The target was the pentacotripeptide-repeat region of a PRORP domain-containing protein from Selaginella moellendorffii: MNLGGVLADEITFTGVLTACNHLGLLAECWEFVLSMSADYHLAPAMEHYCSVVDILGRSGQLKNAEEIIRQEEEEQGSSSGAAAWRALLAASKMQKDGARAIRSARSVIRLDGGKSLPFIVSVGL

The starting binder was a nanobody of 120 residues: QVQLVESGGGLVQAGGSLRLSCAASGSISNFSAMGWYRQAPGKQREVVATSLRGGFKLYADSVKGRFTISRDNDKNTVDLQMNNLKPEDTADYYCRAYERRRGRGAYGYWGQGTQVTVSS

In silico complex, binder last:
Amino acid sequence: MNLGGVLADEITFTGVLTACNHLGLLAECWEFVLSMSADYHLAPAMEHYCSVVDILGRSGQLKNAEEIIRQEEEEQGSSSGAAAWRALLAASKMQKDGARAIRSARSVIRLDGGKSLPFIVSVGL
Amino acid sequence: QVQLVESGGGLVQAGGSLRLSCAASGSISNFSAMGWYRQAPGKQREVVATSLRGGFKLYADSVKGRFTISRDNDKNTVDLQMNNLKPEDTADYYCRAYERRRGRGAYGYWGQGTQVTVSS
Repeated sequence: MNLGGVLADEITFTGVLTACNHLGLLAECWEFVLSMSADYHLAPAMEHYCSVVDILGRSGQLKNAEEIIRQEEEEQGSSSGAAAWRALLAASKMQKDGARAIRSARSVIRLDGGKSLPFIVSVGL
Repeated sequence: QVQLVESGGGLVQAGGSLRLSCAASGSISNFSAMGWYRQAPGKQREVVATSLRGGFKLYADSVKGRFTISRDNDKNTVDLQMNNLKPEDTADYYCRAYERRRGRGAYGYWGQGTQVTVSS
């Protein structure tokens, strides 16, 4: 990545996405995710979408967060992993959105084959 | 080959309004996102607003409540309605479209830009 003339890799993007998440910079966070493939030829994984989901979750925009995850899953397939669904599950629990929490938990189980069951129990489902 | 053409820029007094339009041409019109970016002299290009497929819209905090992005998926156009303009909105405005290519995320296209000047 050319962030001020420095070549970047996946670790650099994880760092900037974490910073955007902490600062609540939603539009910028999403732009970094899009730029990974469009400008830097790095395929975003579902864990990179976790920062966007976290920002949306804290602002109560859970429908939009779910739509982003579903669009990426539709385009990348089930091999994309469960990281963003775990983020949506946690946000749904925090916002007391029970139906979305259940849907998110089912998606985590589907993608991880049950490896995340202890996490799902720990968030009170 | 996709090309993006912006229009609607110009000079406006503070408090005024402008509507920018961006039309995409080409044989493939499968954009996962379209958006507007701006670059003021001496500053880095920054995102202004993005419209995702499915209707979700993202705005930079500096333009929330003043700017509205709208998208016509059938015509592959994206517009930016800019109200209550301020001198700090002065910049070159660029359209960008993201096209998903099989298996690998987005491929991005830039327009040539249109100048917006807001006089005090």

The site was a largely helical surface on which the target's hydrophobic residues, including Leu26, Trp30, Leu34 and Ile68, lay alongside the acidic Glu31, Asp39 and Glu75. The nanobody met it with CDR2, CDR3 and the framework residues Tyr37 and Val47. Residues are numbered sequentially along each chain, without an antibody numbering scheme. All structures and effects described here were computed, and none was confirmed by experiment. Each step tested one mutation against the reference, the best design up to that point.

The first step, Y98Q in CDR3, was predicted to impair binding severely. Tyr98 had hydrogen-bonded to the target's Glu31 and packed against Leu34 and Ala38, whereas the glutamine variant could not be placed reliably on the target. Glutamine can also form hydrogen bonds, so the loss of nonpolar surface was a likely cause.

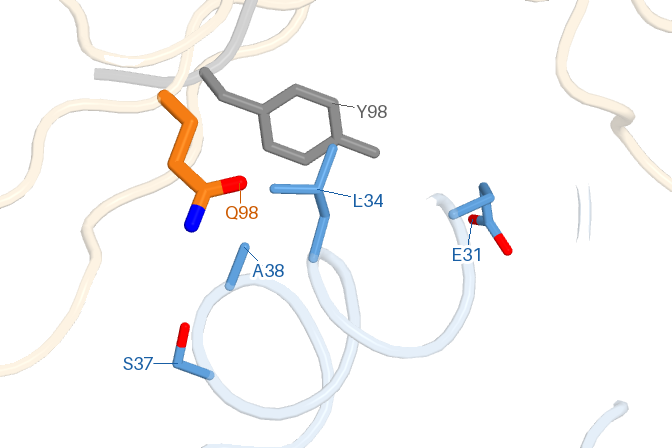
Y98Q is shown with the old side chain in gray, the new one in orange, and the target's Glu31, Leu34, Ser37 and Ala38 in blue. Throughout, dashed lines are the polar contacts of just the one model drawn; the text counts only contacts that most of the models share.

With R100K, also in CDR3, the modelled interaction was essentially unchanged. Arg100 had formed salt bridges with the target's Glu72 and Glu75. Lysine kept the first and still packed against Glu75, suggesting that the second bridge was dispensable. The starting design remained the reference.

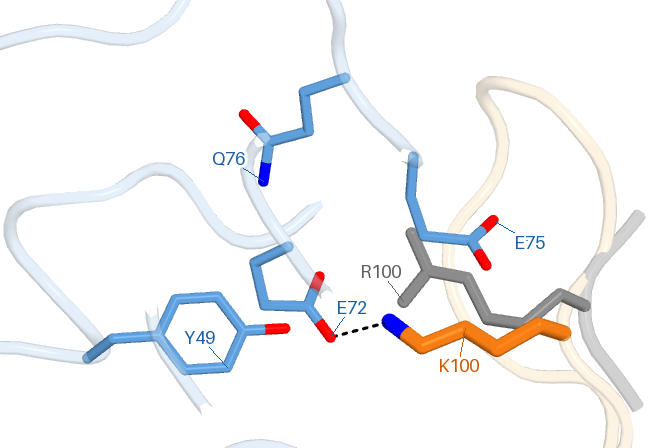
R100K is shown with the target's Tyr49, Glu72, Glu75 and Gln76.

The CDR2 mutation L58I was predicted to improve binding. Isoleucine covered the same target residues as leucine, Leu26, Ala27 and Trp30, and the binder's Thr50 now also touched Trp30. Branching closer to the backbone may have fitted this hydrophobic patch more snugly. This variant became the reference.

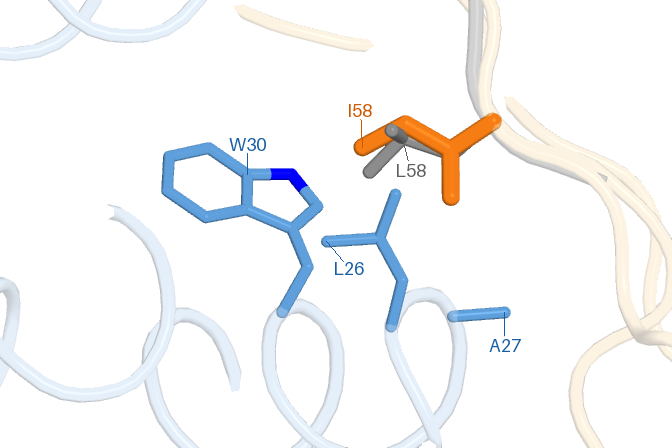
L58I is shown with the target's Leu26, Ala27 and Trp30.

L52F, in the same loop, weakened the modelled interaction and was discarded. Leu52 had lain against the target's Trp30 and Ile68. Phenylalanine met only Trp30, and the binder's Thr50 lost its contact with that residue. The rigid ring was perhaps too bulky for the space.

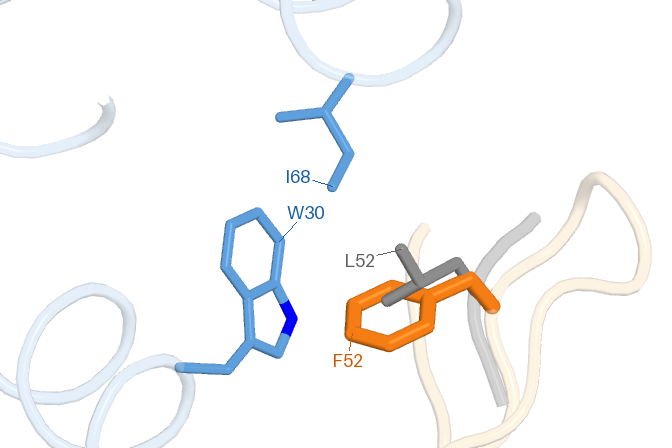
L52F is shown with the target's Trp30 and Ile68.

The next step, Y98F, had little effect on predicted binding and was not adopted. Removing the hydroxyl eliminated the hydrogen bond to the target's Glu31, while the ring stayed against Leu34 and Ala38. Packing therefore appeared to matter more here than the hydrogen bond.

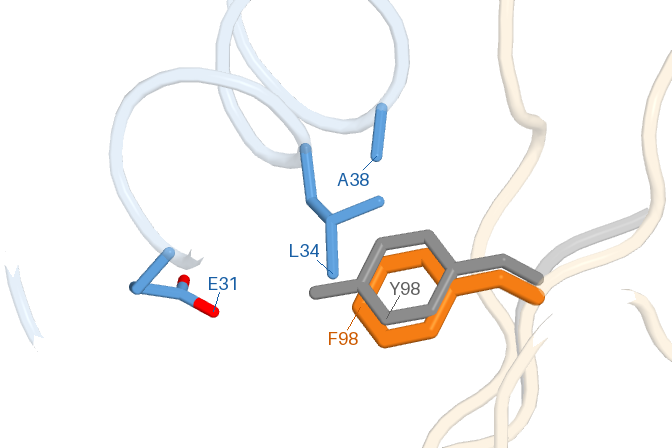
Y98F is shown with the target's Glu31, Leu34 and Ala38.

Under I58G the modelled interaction became much weaker. Where isoleucine had covered the target's Leu26, Ala27 and Trp30, glycine only grazed Ala27. The binder's Phe56 picked up contacts with the target's Leu26 and Gln61 but lost Ile68. This rearrangement apparently could not make up for the missing hydrophobic side chain, and Ile58 was kept.

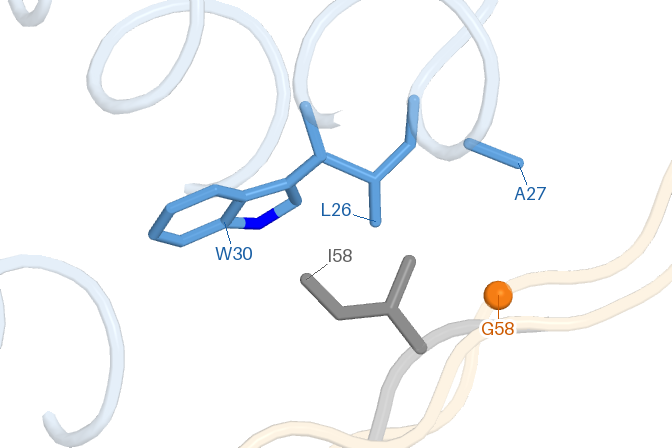
I58G is shown with the target's Leu26, Ala27 and Trp30.

Y98V left predicted binding about level with the reference. Of the tyrosine's three target partners, valine retained only Leu34. Elsewhere, the binder's Ser32 gained hydrogen bonds to Gln71 and Glu75, and its Arg53 backbone gained one to Gln71. Against these, binder residues Val47, Thr50 and Ala106 lost contacts with Glu31, Trp30 and Ser37, respectively. The shifts may have offset one another, but tolerance of valine and phenylalanine, and not glutamine, pointed to a need for nonpolar contact with Leu34. Tyr98 stayed.

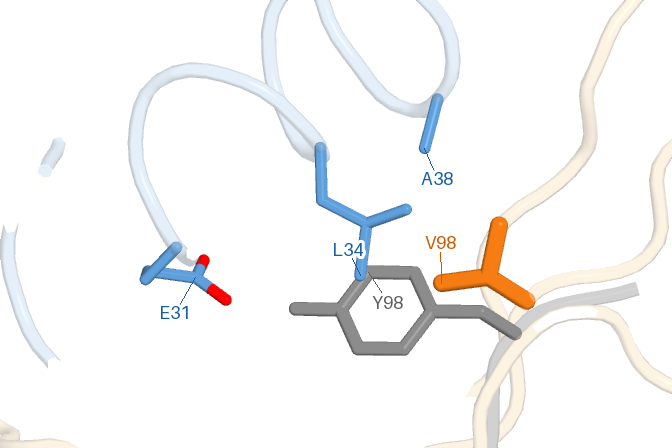
Y98V is shown with the target's Glu31, Leu34 and Ala38.

L52V likewise made no appreciable difference to the modelled interaction and was set aside. Valine held on to the target's Trp30 and gave up Ile68, just as phenylalanine had. Losing Ile68 thus could not by itself explain the cost of L52F, and excess bulk remained the more plausible reason.

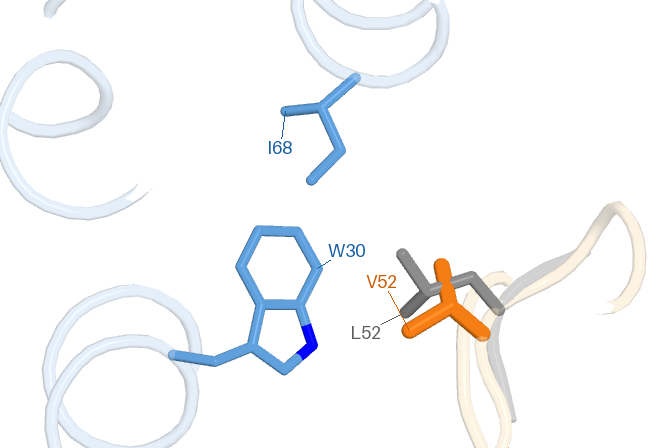
L52V is shown with the target's Trp30 and Ile68.

At the base of CDR3, R96P was predicted to impair binding greatly. Arg96 had formed salt bridges with both Glu31 and Asp39 of the target, and the proline variant yielded no dependable binding orientation. Proline removes the positive charge and also constrains the backbone, so this step could not separate the two effects. The mutation was dropped.

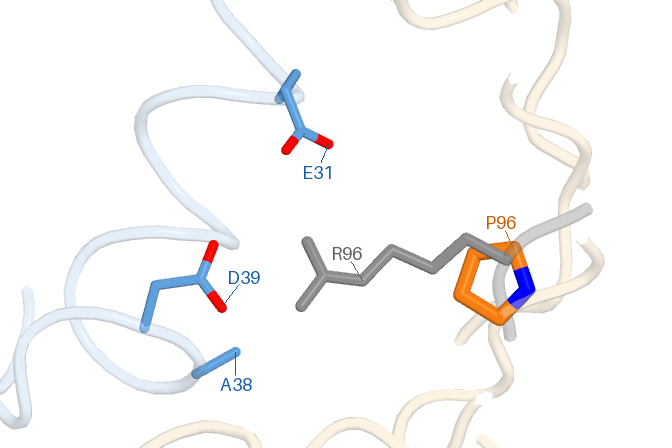
R96P is shown with the target's Glu31, Ala38 and Asp39.

Further along CDR3, R104N was neutral for predicted binding. Arginine had only brushed the target's Ser37, and asparagine made similarly faint contact with His41. The position seemed to lie at the rim of the interface, and the reference was unchanged.

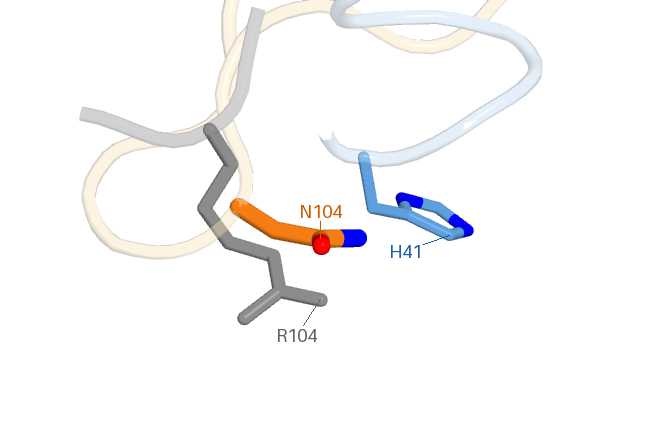
R104N is shown with the target's His41.

With A106L, again in CDR3, the modelled interaction got stronger. Ala106 had used its backbone to hydrogen-bond to the target's Ser37 and Ala38. Leucine replaced those bonds with packing against Leu34, Ser37 and Ala38, probably burying more nonpolar surface. Other contacts moved too: the binder's Arg100 exchanged its Glu72 salt bridge for hydrogen bonds to Gln76 and the Glu75 backbone, and the backbone of its Arg53 bonded to Gln71. The binder's Thr50 left Trp30, so that contact was apparently not essential. The design carrying both L58I and A106L became the reference.

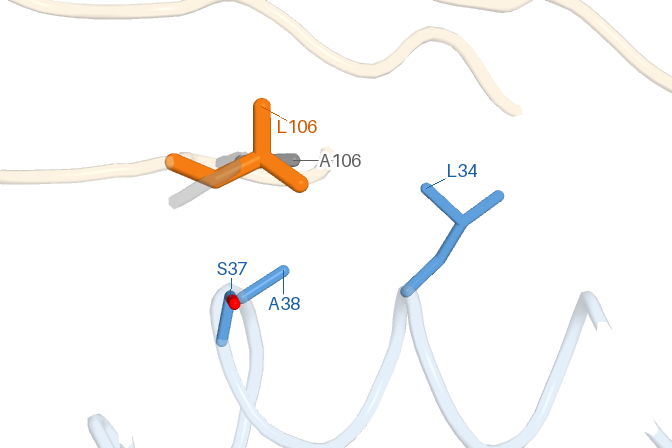
A106L is shown with the target's Leu34, Ser37 and Ala38.

R96Y caused a steep fall in predicted binding and was rejected. Tyrosine could not reproduce the arginine's salt bridges to the target's Glu31 and Asp39, and no trustworthy arrangement of the complex emerged. Since tyrosine lacks proline's backbone constraint, the two results together suggested that the positive charge between these carboxylates was what mattered.

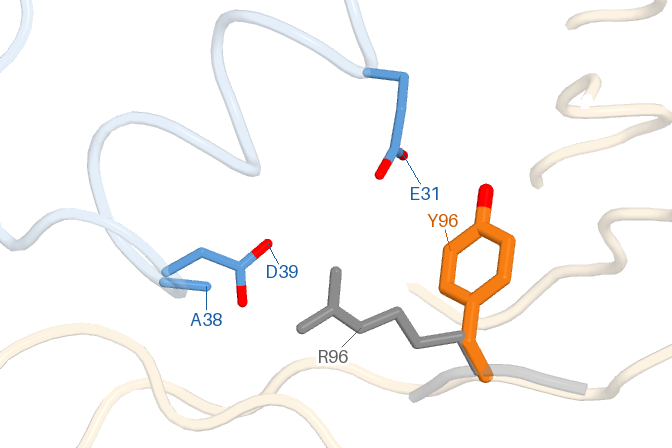
R96Y is shown laid onto the earlier design's pose, with the target's Glu31, Ala38 and Asp39.

The CDR3 mutation Y107R scarcely altered the modelled interaction. Both side chains made only glancing contact with the target's Ala38, and the binder's Arg100 lost its hydrogen bond to Gln76 without evident cost. The added charge had found no acidic partner, and it was not carried forward.

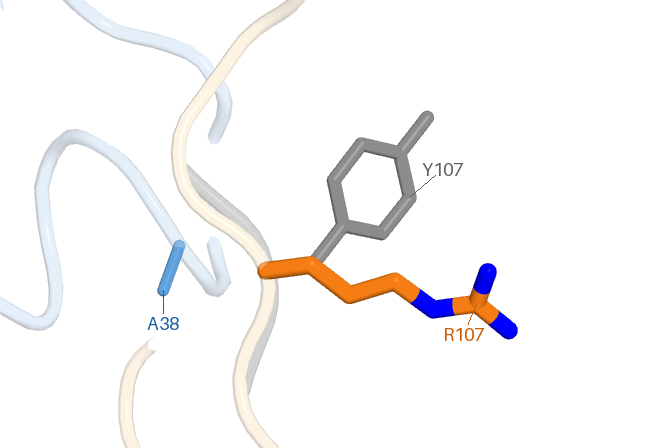
Y107R is shown with the target's Ala38.

Predicted binding also held steady with R100L. Arginine had packed against the target's Glu75 and Gln76 and hydrogen-bonded to both, whereas leucine merely packed against Glu75. In contrast to position 96, this position did not seem to need a charge, despite its acidic surroundings. The reference kept Arg100.

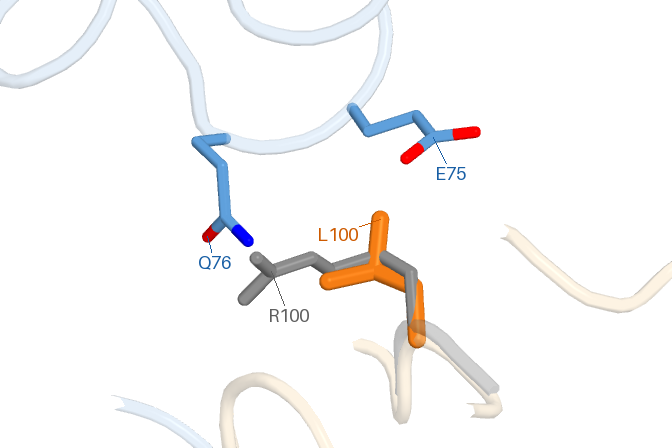
R100L is shown with the target's Glu75 and Gln76.

In CDR2, G54N left the modelled interaction much as it was. Glycine had been only marginally in contact with the target's Gln71. Asparagine packed against it, bonded to it through the backbone, and added a hydrogen bond to the Glu67 backbone. These contacts did not account for the flat result, although exposed polar groups often gain little by trading water for a protein partner. Gly54 was retained.

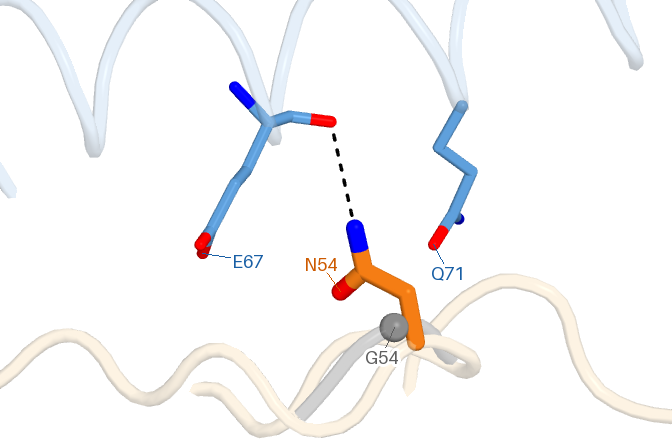
G54N is shown with the target's Glu67 and Gln71.

F56Y, also in CDR2, was predicted neither to improve nor to impair binding. The binder's Phe56 had packed against the target's Leu56, Asn64 and Ile68. Tyrosine kept the latter two, and its hydroxyl formed no hydrogen bond to the target. Either ring seemed adequate, and the reference stood.

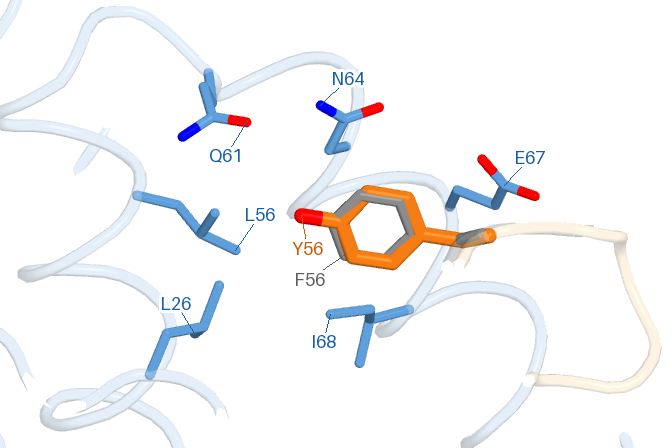
F56Y is shown with the target's Leu26, Leu56, Gln61, Asn64, Glu67 and Ile68.

The best design overall thus combined L58I and A106L. It was predicted to bind far better than the starting nanobody, with a confidently modelled interface.

Its sequence was: QVQLVESGGGLVQAGGSLRLSCAASGSISNFSAMGWYRQAPGKQREVVATSLRGGFKIYADSVKGRFTISRDNDKNTVDLQMNNLKPEDTADYYCRAYERRRGRGLYGYWGQGTQVTVSS

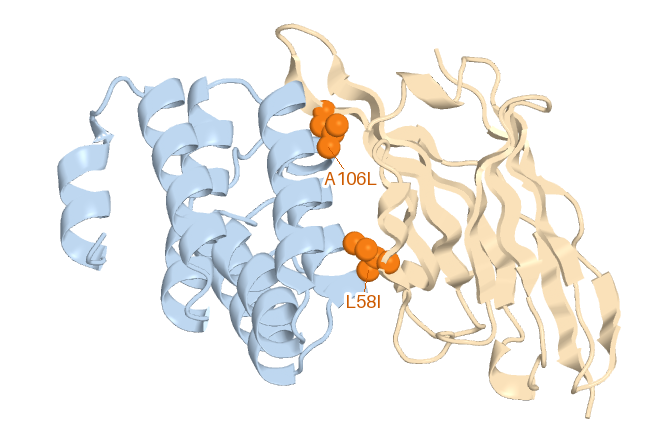
The final complex is shown with the target in pale blue, the binder in pale orange, and the side chains that differ from the start as orange spheres.

For this target, the predictions favored a charged anchor flanked by well-fitted hydrophobic side chains. The anchor was the binder's Arg96, paired with the target's Glu31 and Asp39. On one side, the target's Leu34 and Ala38 were best served by leucine at binder position 106 and by tyrosine, phenylalanine or valine at 98. On the other, the patch around the target's Trp30 favored isoleucine at binder position 58 and leucine or valine at 52, with an aromatic ring at 56 nearby. Binder positions 54, 100, 104 and 107 tolerated the substitutions tested, and extra polar contacts or charge there brought no predicted gain. The changes to avoid were replacing Arg96, putting a polar amide at 98, removing the side chain at 58, and placing a bulky ring at 52.